Engineer: The target is a DUF261 family protein from Spirochaetales, possibly just one domain of it: MLSKQLIAKRIGASGCYFLSIVYHCEKRTGKQVDIIALYDKALTSGWIESDCFMVKPADMIAYLLGIDAKRVDVRHEDLNYKPKSNEMEITRYENRATGTTYAHFVCTKDGAVIYDPYGASSTVTNGKPVSKRIITIK

The starting design is a 72-residue minibinder: MTRAEQRARLEEYRRLLEELGRRLPPGVPRSMWELAYGFYEDFYRLWEAGEDVDFPEFVRYFLSFYRVLKAY

Here is the predicted structure of the unmutated complex.
């Protein structure tokens, strides 16, 4: 989806993380999210900063899923972590081709990229996975 | 939709965004307007260059942005 990709790139470094969270929530509920309305809600609720830096990811996920925020945990794990059945995985890729490290977040499952917010990205194609963000629903 | 019709639509959307930017309603975050304007500009550049774009999708996203900006 080109328009979603353009928006992700404009939101800044955290835009792909923001959209990866939305993807997992959409898949879990079966409902599409209006990402512009969500961005507005998240800014005014203090869940993100204007560059989509994620301040309260558990609150945003709880809102999207319609559940208590105490049931949601979001944490950093290393690349070797294997998600449990109640967990959703986002993988951080890095590309160091030019002396500047670019990071990109994508949704993964069983070692495969299942959603790239940029559609197709050189960071995934030419880079390497380095760490995971794990969403756990208790 | 012809390319001429697409150009007319894009020119209208630019005018709407520029009017909002000159007099943002109270409470509208400038970052929200900047995001909408940047999104428009990025799409316009791809469209003008003849890239393979999805014009109906762009219209849906633009109108969603515009509705949010007007609803403050």
């Amino acid at each position: 989806m080109l328009s979603k990709q353009l928006i992700a790139k404009r939101i800044g470094a955290s835009g792909c993380y923001f959209l990866s969270i939305v993807y997992h929530c959409e898949k879990r509920t079966g409902k599409q999210v209006d990402i512009i309305a969500l961005y507005d809600k998240a800014l005014t609720s203090g869940w993100i900063e204007s560059d989509c830096f994620m301040v309260k990811p558990a609150d945003m996920i709880a809102y999207l899923l319609g559940i208590d925020a105490k049931r949601v945990d979001v944490r950093h794990e290393d690349l070797n972590y294997k998600p449990k059945s109640n967990e959703m995985e986002i993988t951080r890729y890095e590309n160091r081709a030019t002396g500047t490290t670019y990071a990109h977040f994508v949704c993964t499952k069983d070692g495969a990229v299942i959603y790239d917010p940029y559609g197709a990205s050189s960071t995934v194609t030419n880079g390497k996975p380095v760490s995971k963000r794990i969403i756990t629903i208790k | 939709m012809t390319r001429a019709e697409q150009r007319a639509r894009l020119e209208e959307y630019r005018r709407l965004l520029e009017e909002l930017g000159r007099r943002l309603p109270p409470g509208v975050p400038r970052s929200m307007w900047e995001l909408a304007y940047g999104f428009y500009e990025d799409f316009y550049r791809l469209w003008e260059a003849g890239e393979d774009v999805d014009f109906p999708e762009f219209v849906r996203y633009f109108l969603s942005f515009y509705r949010v900006l007007k609803a403050y």

Where do they meet?

Analyst: Binder helices 2 and 3 lie against a mostly helical site, formed by the target's N-terminal stretch, Met1 to Ile11, and a second stretch from Asp34 onward. It mixes hydrophobic residues such as Leu6, Ile7 and Ile36 with polar ones such as Ser3, Arg10 and Asp40. All structures and binding outcomes here are predictions from modeled complexes, not measurements. Each candidate is built on and compared with the template, the best design so far.

Engineer: Evaluate Y61F in the binder: better, worse or equivalent?

Analyst: A better binder, by prediction. Phe61 on helix 3 keeps the tyrosine's packing against target Ser3, Lys4, Ile7, Ile35 and Ile36, and binder Pro29 gains contact with target Leu43. Shedding a hydroxyl plausibly suits this largely nonpolar patch. Y61F enters the template.

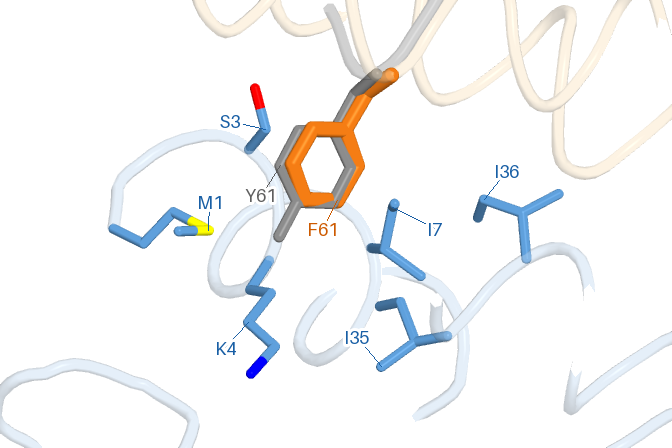
Y61F beside target Ser3, Lys4, Ile7, Ile35 and Ile36, with the old side chain gray, the new one orange and target residues blue. Only one of the repeated predictions is pictured each time, with dashes for its possible hydrogen bonds; the text follows the consensus of the predictions, so the two can differ.

Engineer: Would R67E be expected to raise or lower binding?

Analyst: Lower it, most likely by a lot. Arg67 on helix 3 forms a salt bridge with target Asp34, whereas glutamate finds no lasting partner and may be repelled. Binder Ser64 also loses its hydrogen bond to Asp34, and binder Leu35 trades target Ile7 for Tyr39.

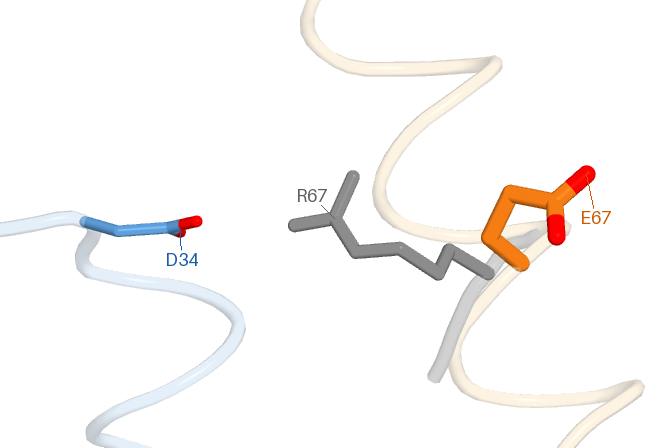
R67E with target Asp34.

Engineer: Does V68N reduce binding?

Analyst: Yes, predicted binding falls sharply. Val68 on helix 3 rests against target Ile36 and Asp40. With asparagine the model cannot place the binder reliably, so new contacts are unknown. A polar amide is probably a poor cover for Ile36.

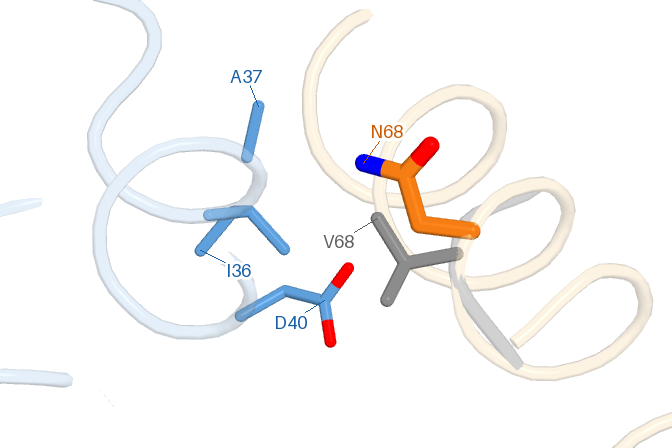
V68N laid onto the template's pose, near target Ile36, Ala37 and Asp40.

Engineer: How does F61M compare with the template?

Analyst: It is predicted to be a much worse binder, with no dependable docking. Phe61 bridges both target stretches, touching Ile7 on one and Ile35 and Ile36 on the other. Flexible methionine is hydrophobic too, but presumably cannot replace the broad ring that tyrosine and phenylalanine share.

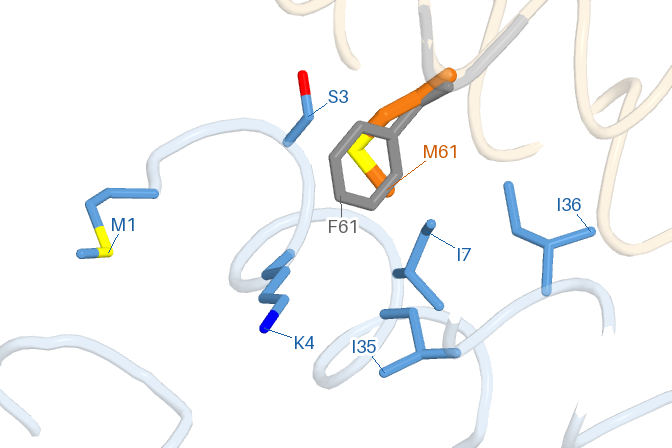
F61M among target Ser3, Lys4, Ile7, Ile35 and Ile36.

Engineer: Should F43M/E57R raise or lower binding?

Analyst: Lower it greatly, the model suggests, and the pose becomes uncertain. In the template, Phe43 on helix 2 leans on target Leu6. Glu57 on helix 3 touches target Met1 and hydrogen-bonds to Ser3 and the backbone of Leu2 and Ser3. Losing either the ring or the acid could matter; this candidate cannot separate them.

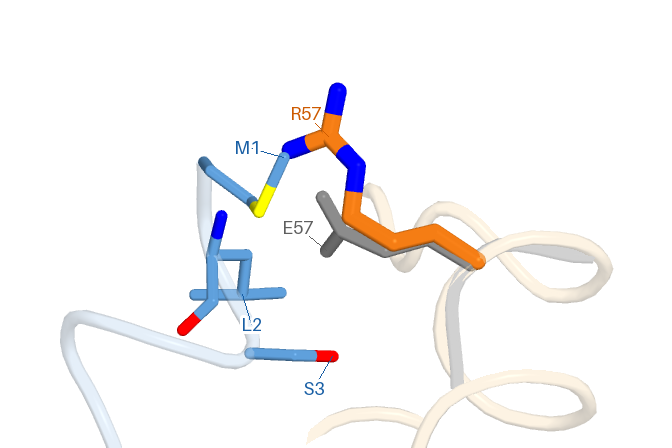
E57R overlaid on the template's pose, with target Met1, Leu2 and Ser3.

Engineer: Does G38Q weaken binding?

Analyst: Yes, markedly in the prediction, and no trustworthy complex emerges. Gly38 on helix 2 hydrogen-bonds through its backbone to target Arg10. Glutamine has the same backbone, so its side chain may crowd the arginine's approach.

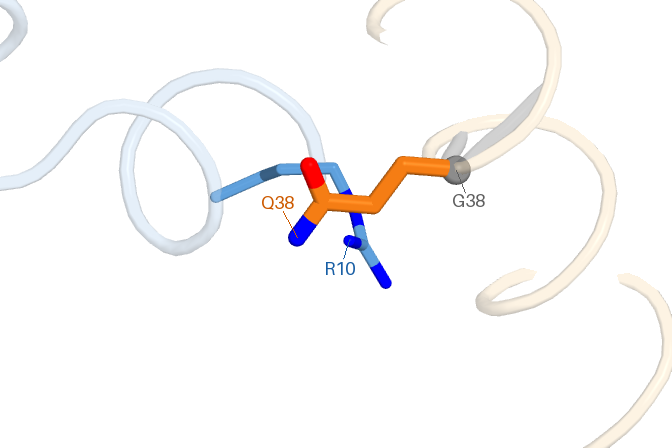
G38Q placed on the template's pose, beside target Arg10.

Engineer: Is L46V better, worse or equivalent?

Analyst: Far worse as modeled, without a settled pose. Leu46 on helix 2 nestles against target Leu2 and Leu6. Valine is shorter and less comfortable in a helix, so it may fall short of those leucines.

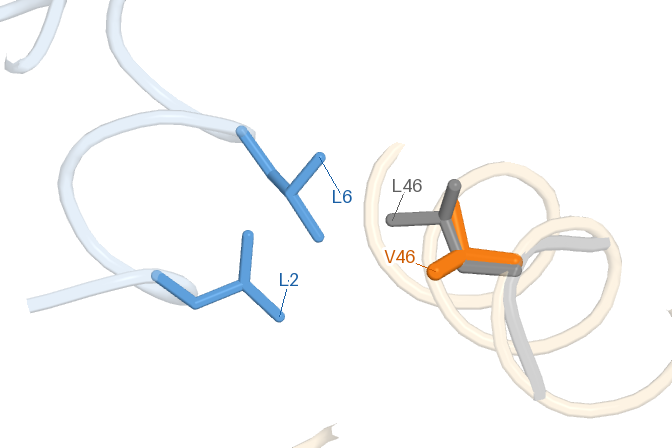
L46V superimposed on the template's pose, with target Leu2 and Leu6.

Engineer: Which way would L35I/G38D move binding?

Analyst: Steeply down, most likely, and the binder's placement is unresolved. The template's Leu35 on helix 2 contacts target Ile7, Arg10 and Ile11, and isoleucine changes that shape. Aspartate might seem a natural partner for Arg10, but like glutamine it adds bulk at Gly38. Neither substitution can be blamed individually.

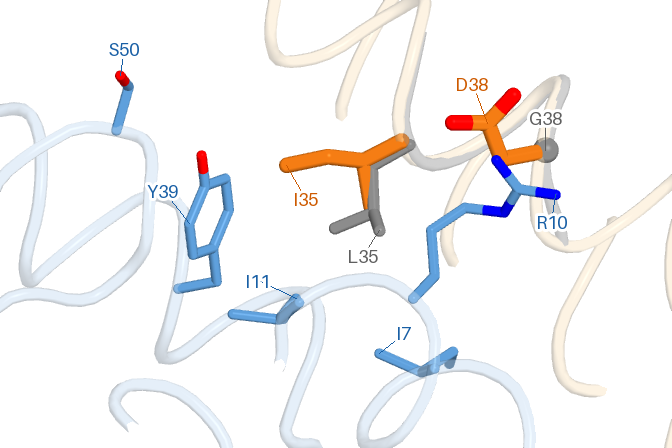
L35I/G38D laid onto the template's pose, with target Ile7, Arg10, Ile11, Tyr39 and Ser50.

Engineer: Does E57K reduce binding?

Analyst: Yes, a large drop is predicted, with no reliable arrangement. Glu57's carboxylate can accept hydrogen bonds from the backbone at target Leu2 and Ser3, where a helix begins. Lysine cannot, and it brings positive charge toward the target's N-terminus. This suggests E57R could have been enough to harm the earlier pair.

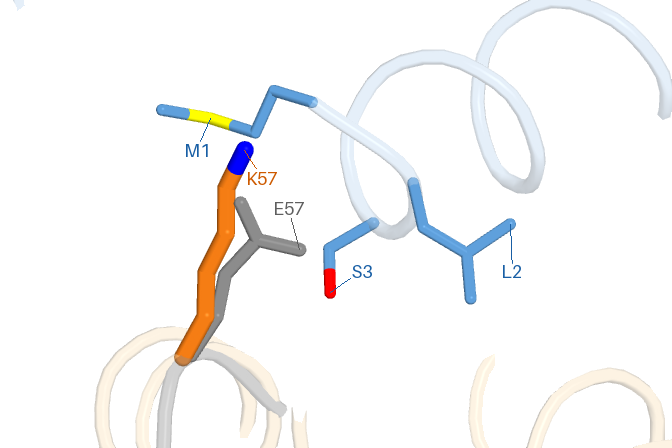
E57K overlaid on the template's pose, near target Met1, Leu2 and Ser3.

Engineer: What is the verdict on D42H/L46A?

Analyst: A much worse binder by prediction, and its docking is uncertain. Asp42 on helix 2 touches target Leu6 and forms a salt bridge with Arg10; histidine lacks that negative charge. Alanine shortens binder Leu46 even more than valine does, probably uncovering target Leu2 and Leu6. Either could contribute.

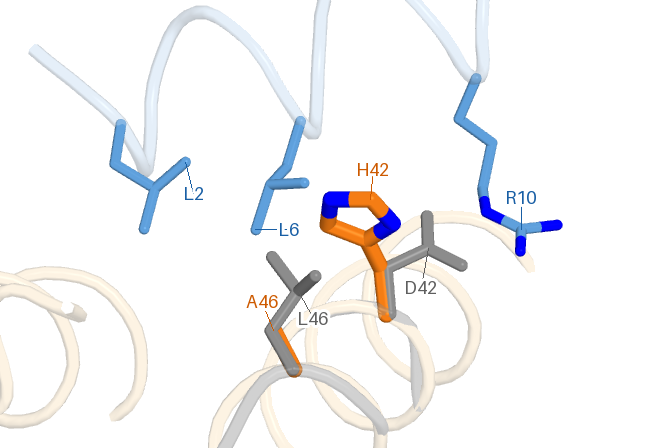
D42H/L46A placed on the template's pose, with target Leu2, Leu6 and Arg10.

Engineer: Would V28I/V68I be expected to raise or lower binding?

Analyst: Raise it, most likely by a lot. Val28 on helix 2 has no persistent target contact, while Ile28 reaches target Leu43 and Thr44. Ile68 keeps target Ile36 and Asp40 and adds Ala37. Binder Leu35 gains target Tyr39, although binder Pro29 and Tyr72 lose packing on target Leu43 and Asp40, respectively. The longer side chains plausibly fill spare room, but their shares of the gain are unknown. Both join the template.

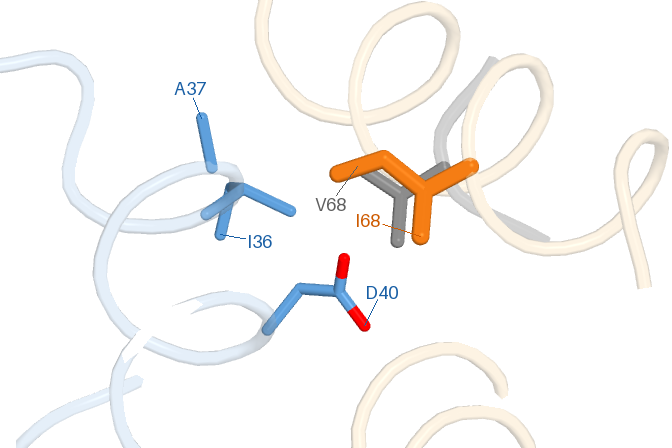
V68I with target Ile36, Ala37 and Asp40.

Engineer: Does F39Y cost any binding?

Analyst: Yes, predicted binding declines. On helix 2, the binder's new Tyr39 keeps phenylalanine's packing on target Ser3, Leu6 and Ile7 and adds a hydrogen bond to Ser3. However, binder Phe43 loses target Leu6. The new bond may not repay the disturbed packing and the cost of taking a hydroxyl out of water.

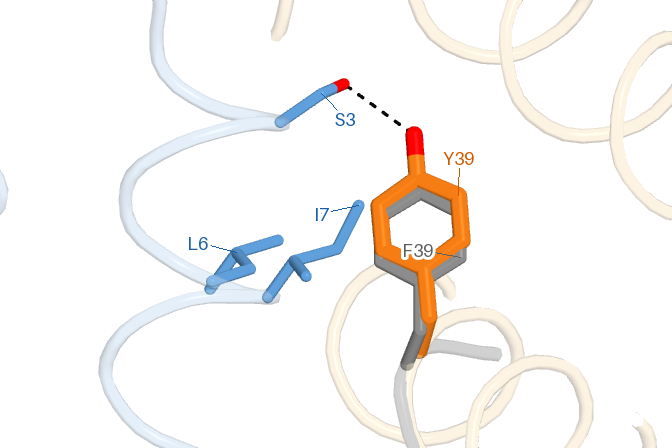
F39Y beside target Ser3, Leu6 and Ile7.

Engineer: Evaluate E57F against the template.

Analyst: Far worse, the model predicts, with no convincing pose. Phenylalanine cannot make Glu57's hydrogen bonds to target Leu2 and Ser3. Since a neutral ring fares badly just as lysine does, losing the carboxylate is a likelier common cause than adding positive charge.

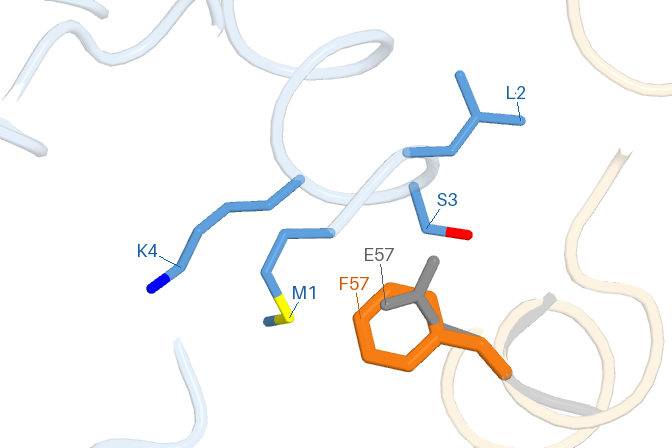
E57F superimposed on the template's pose, with target Met1, Leu2, Ser3 and Lys4.

Engineer: Would M32F push binding up or down?

Analyst: Well down, in the prediction. Met32 on helix 2 lies against target Tyr39 and Asp40. Phenylalanine keeps Tyr39 but exchanges Asp40 for Ile36, and binder Ile28 comes away from target Leu43 and Thr44. The rigid ring seems to upset the fit along this edge.

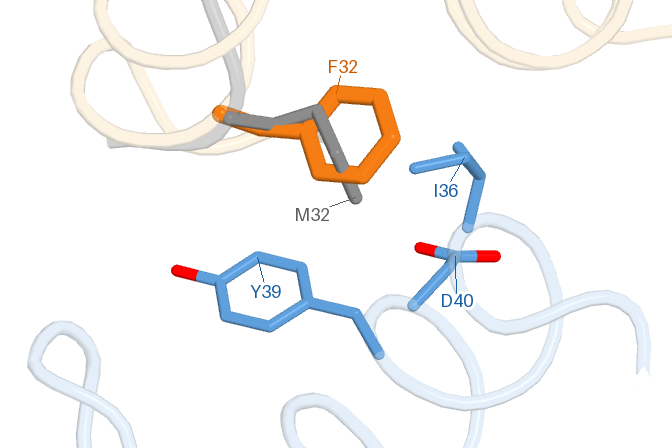
M32F among target Ile36, Tyr39 and Asp40.

Engineer: Does D42E reduce binding?

Analyst: Yes, the expected loss is large, and the binder has no well-defined position. Glutamate keeps the charge but adds a methylene. Asp42's fit against target Leu6 and its salt bridge to Arg10 may therefore depend on exact length.

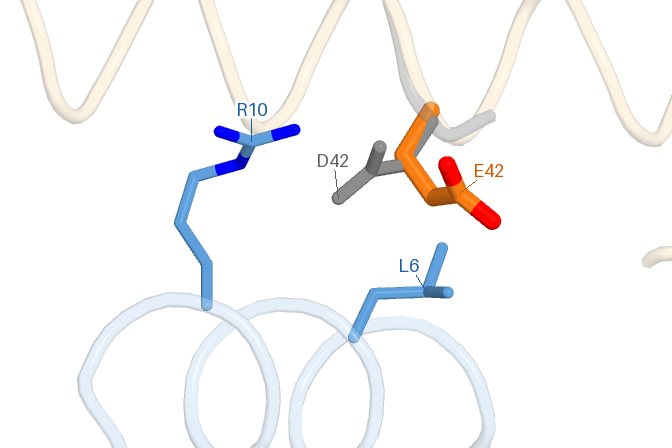
D42E laid onto the template's pose, beside target Leu6 and Arg10.

Engineer: Is S31I better, worse or equivalent?

Analyst: Better, as computed. Ser31 on helix 2 only grazes target Tyr39 and Ser50, and Ile31 only brushes Leu43 and Ser50, so its own contacts hardly explain the gain. The effect may be indirect: binder Met32 now reaches target Leu43, and binder Tyr72 again packs against target Asp40. S31I goes into the template.

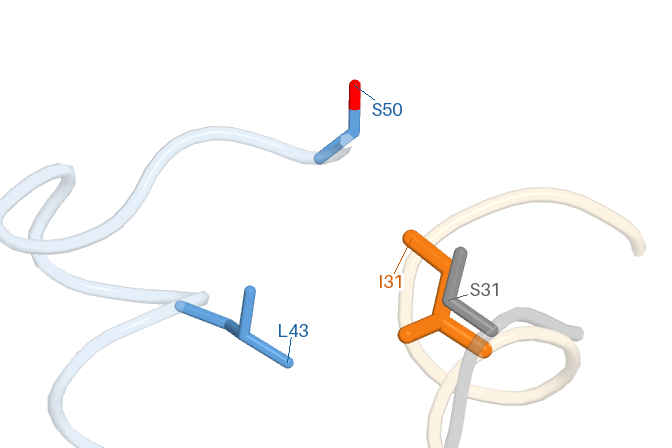
S31I near target Leu43 and Ser50.

Engineer: Should M32L raise or lower binding?

Analyst: Lower it, most likely. Met32 spans target Tyr39, Asp40 and Leu43, while leucine retains only Tyr39. Binder Gly38 regains a backbone hydrogen bond to target Arg10, apparently too little to compensate. Taken with M32F, this suggests the site suits methionine's long, unbranched, flexible chain.

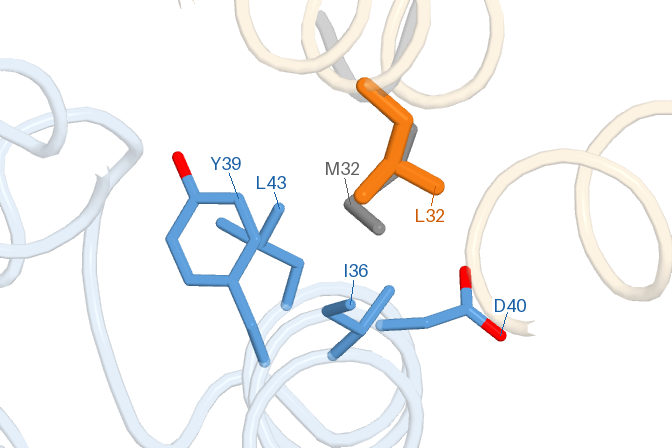
M32L with target Ile36, Tyr39, Asp40 and Leu43.

Engineer: Which design comes out best overall?

Analyst: The one carrying V28I/S31I/Y61F/V68I. It is predicted to bind far better than the starting design, and its interface is modeled with confidence.

Its sequence is: MTRAEQRARLEEYRRLLEELGRRLPPGIPRIMWELAYGFYEDFYRLWEAGEDVDFPEFVRFFLSFYRILKAY

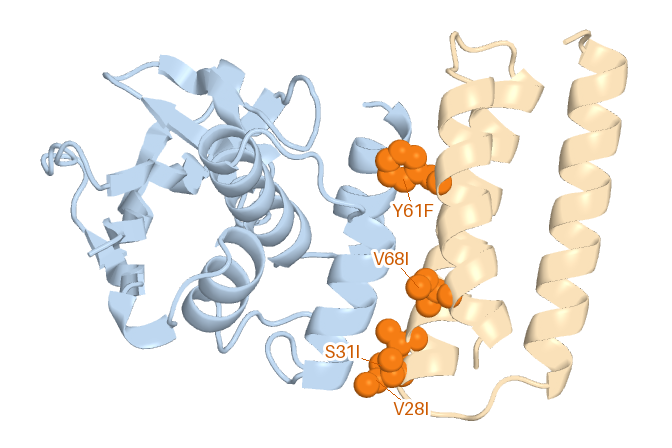
The whole final complex, with the target pale blue, the binder pale orange and side chains that differ from the start as orange spheres.

Engineer: What does this target want from a binder?

Analyst: The predictions favor a closely fitted hydrophobic face. Binder Phe61 and Phe39 place rings against target Ile7 and its neighbors, and both do better without a hydroxyl. Leu46 covers target Leu2 and Leu6, and Met32 reaches across target Tyr39, Asp40 and Leu43. Isoleucines at binder positions 28 and 68 are favored as a pair, with another at 31. Binder Leu35, Phe43 and Phe65 complete the packing, though none is varied alone.

Around that face, the predictions favor specific polar partners: binder Glu57 for the target's N-terminal backbone and Ser3, Asp42 for target Arg10, and Arg67 for target Asp34. Binder Ser64 and Tyr72 add hydrogen bonds to target Asp34 and Asp40.

They argue against replacing the acid at binder position 57, reversing the charge at 67, lengthening Asp42, adding bulk at Gly38, shortening Leu46, putting a polar amide at 68, giving up the ring at 61, or swapping Met32 for a branched or aromatic side chain.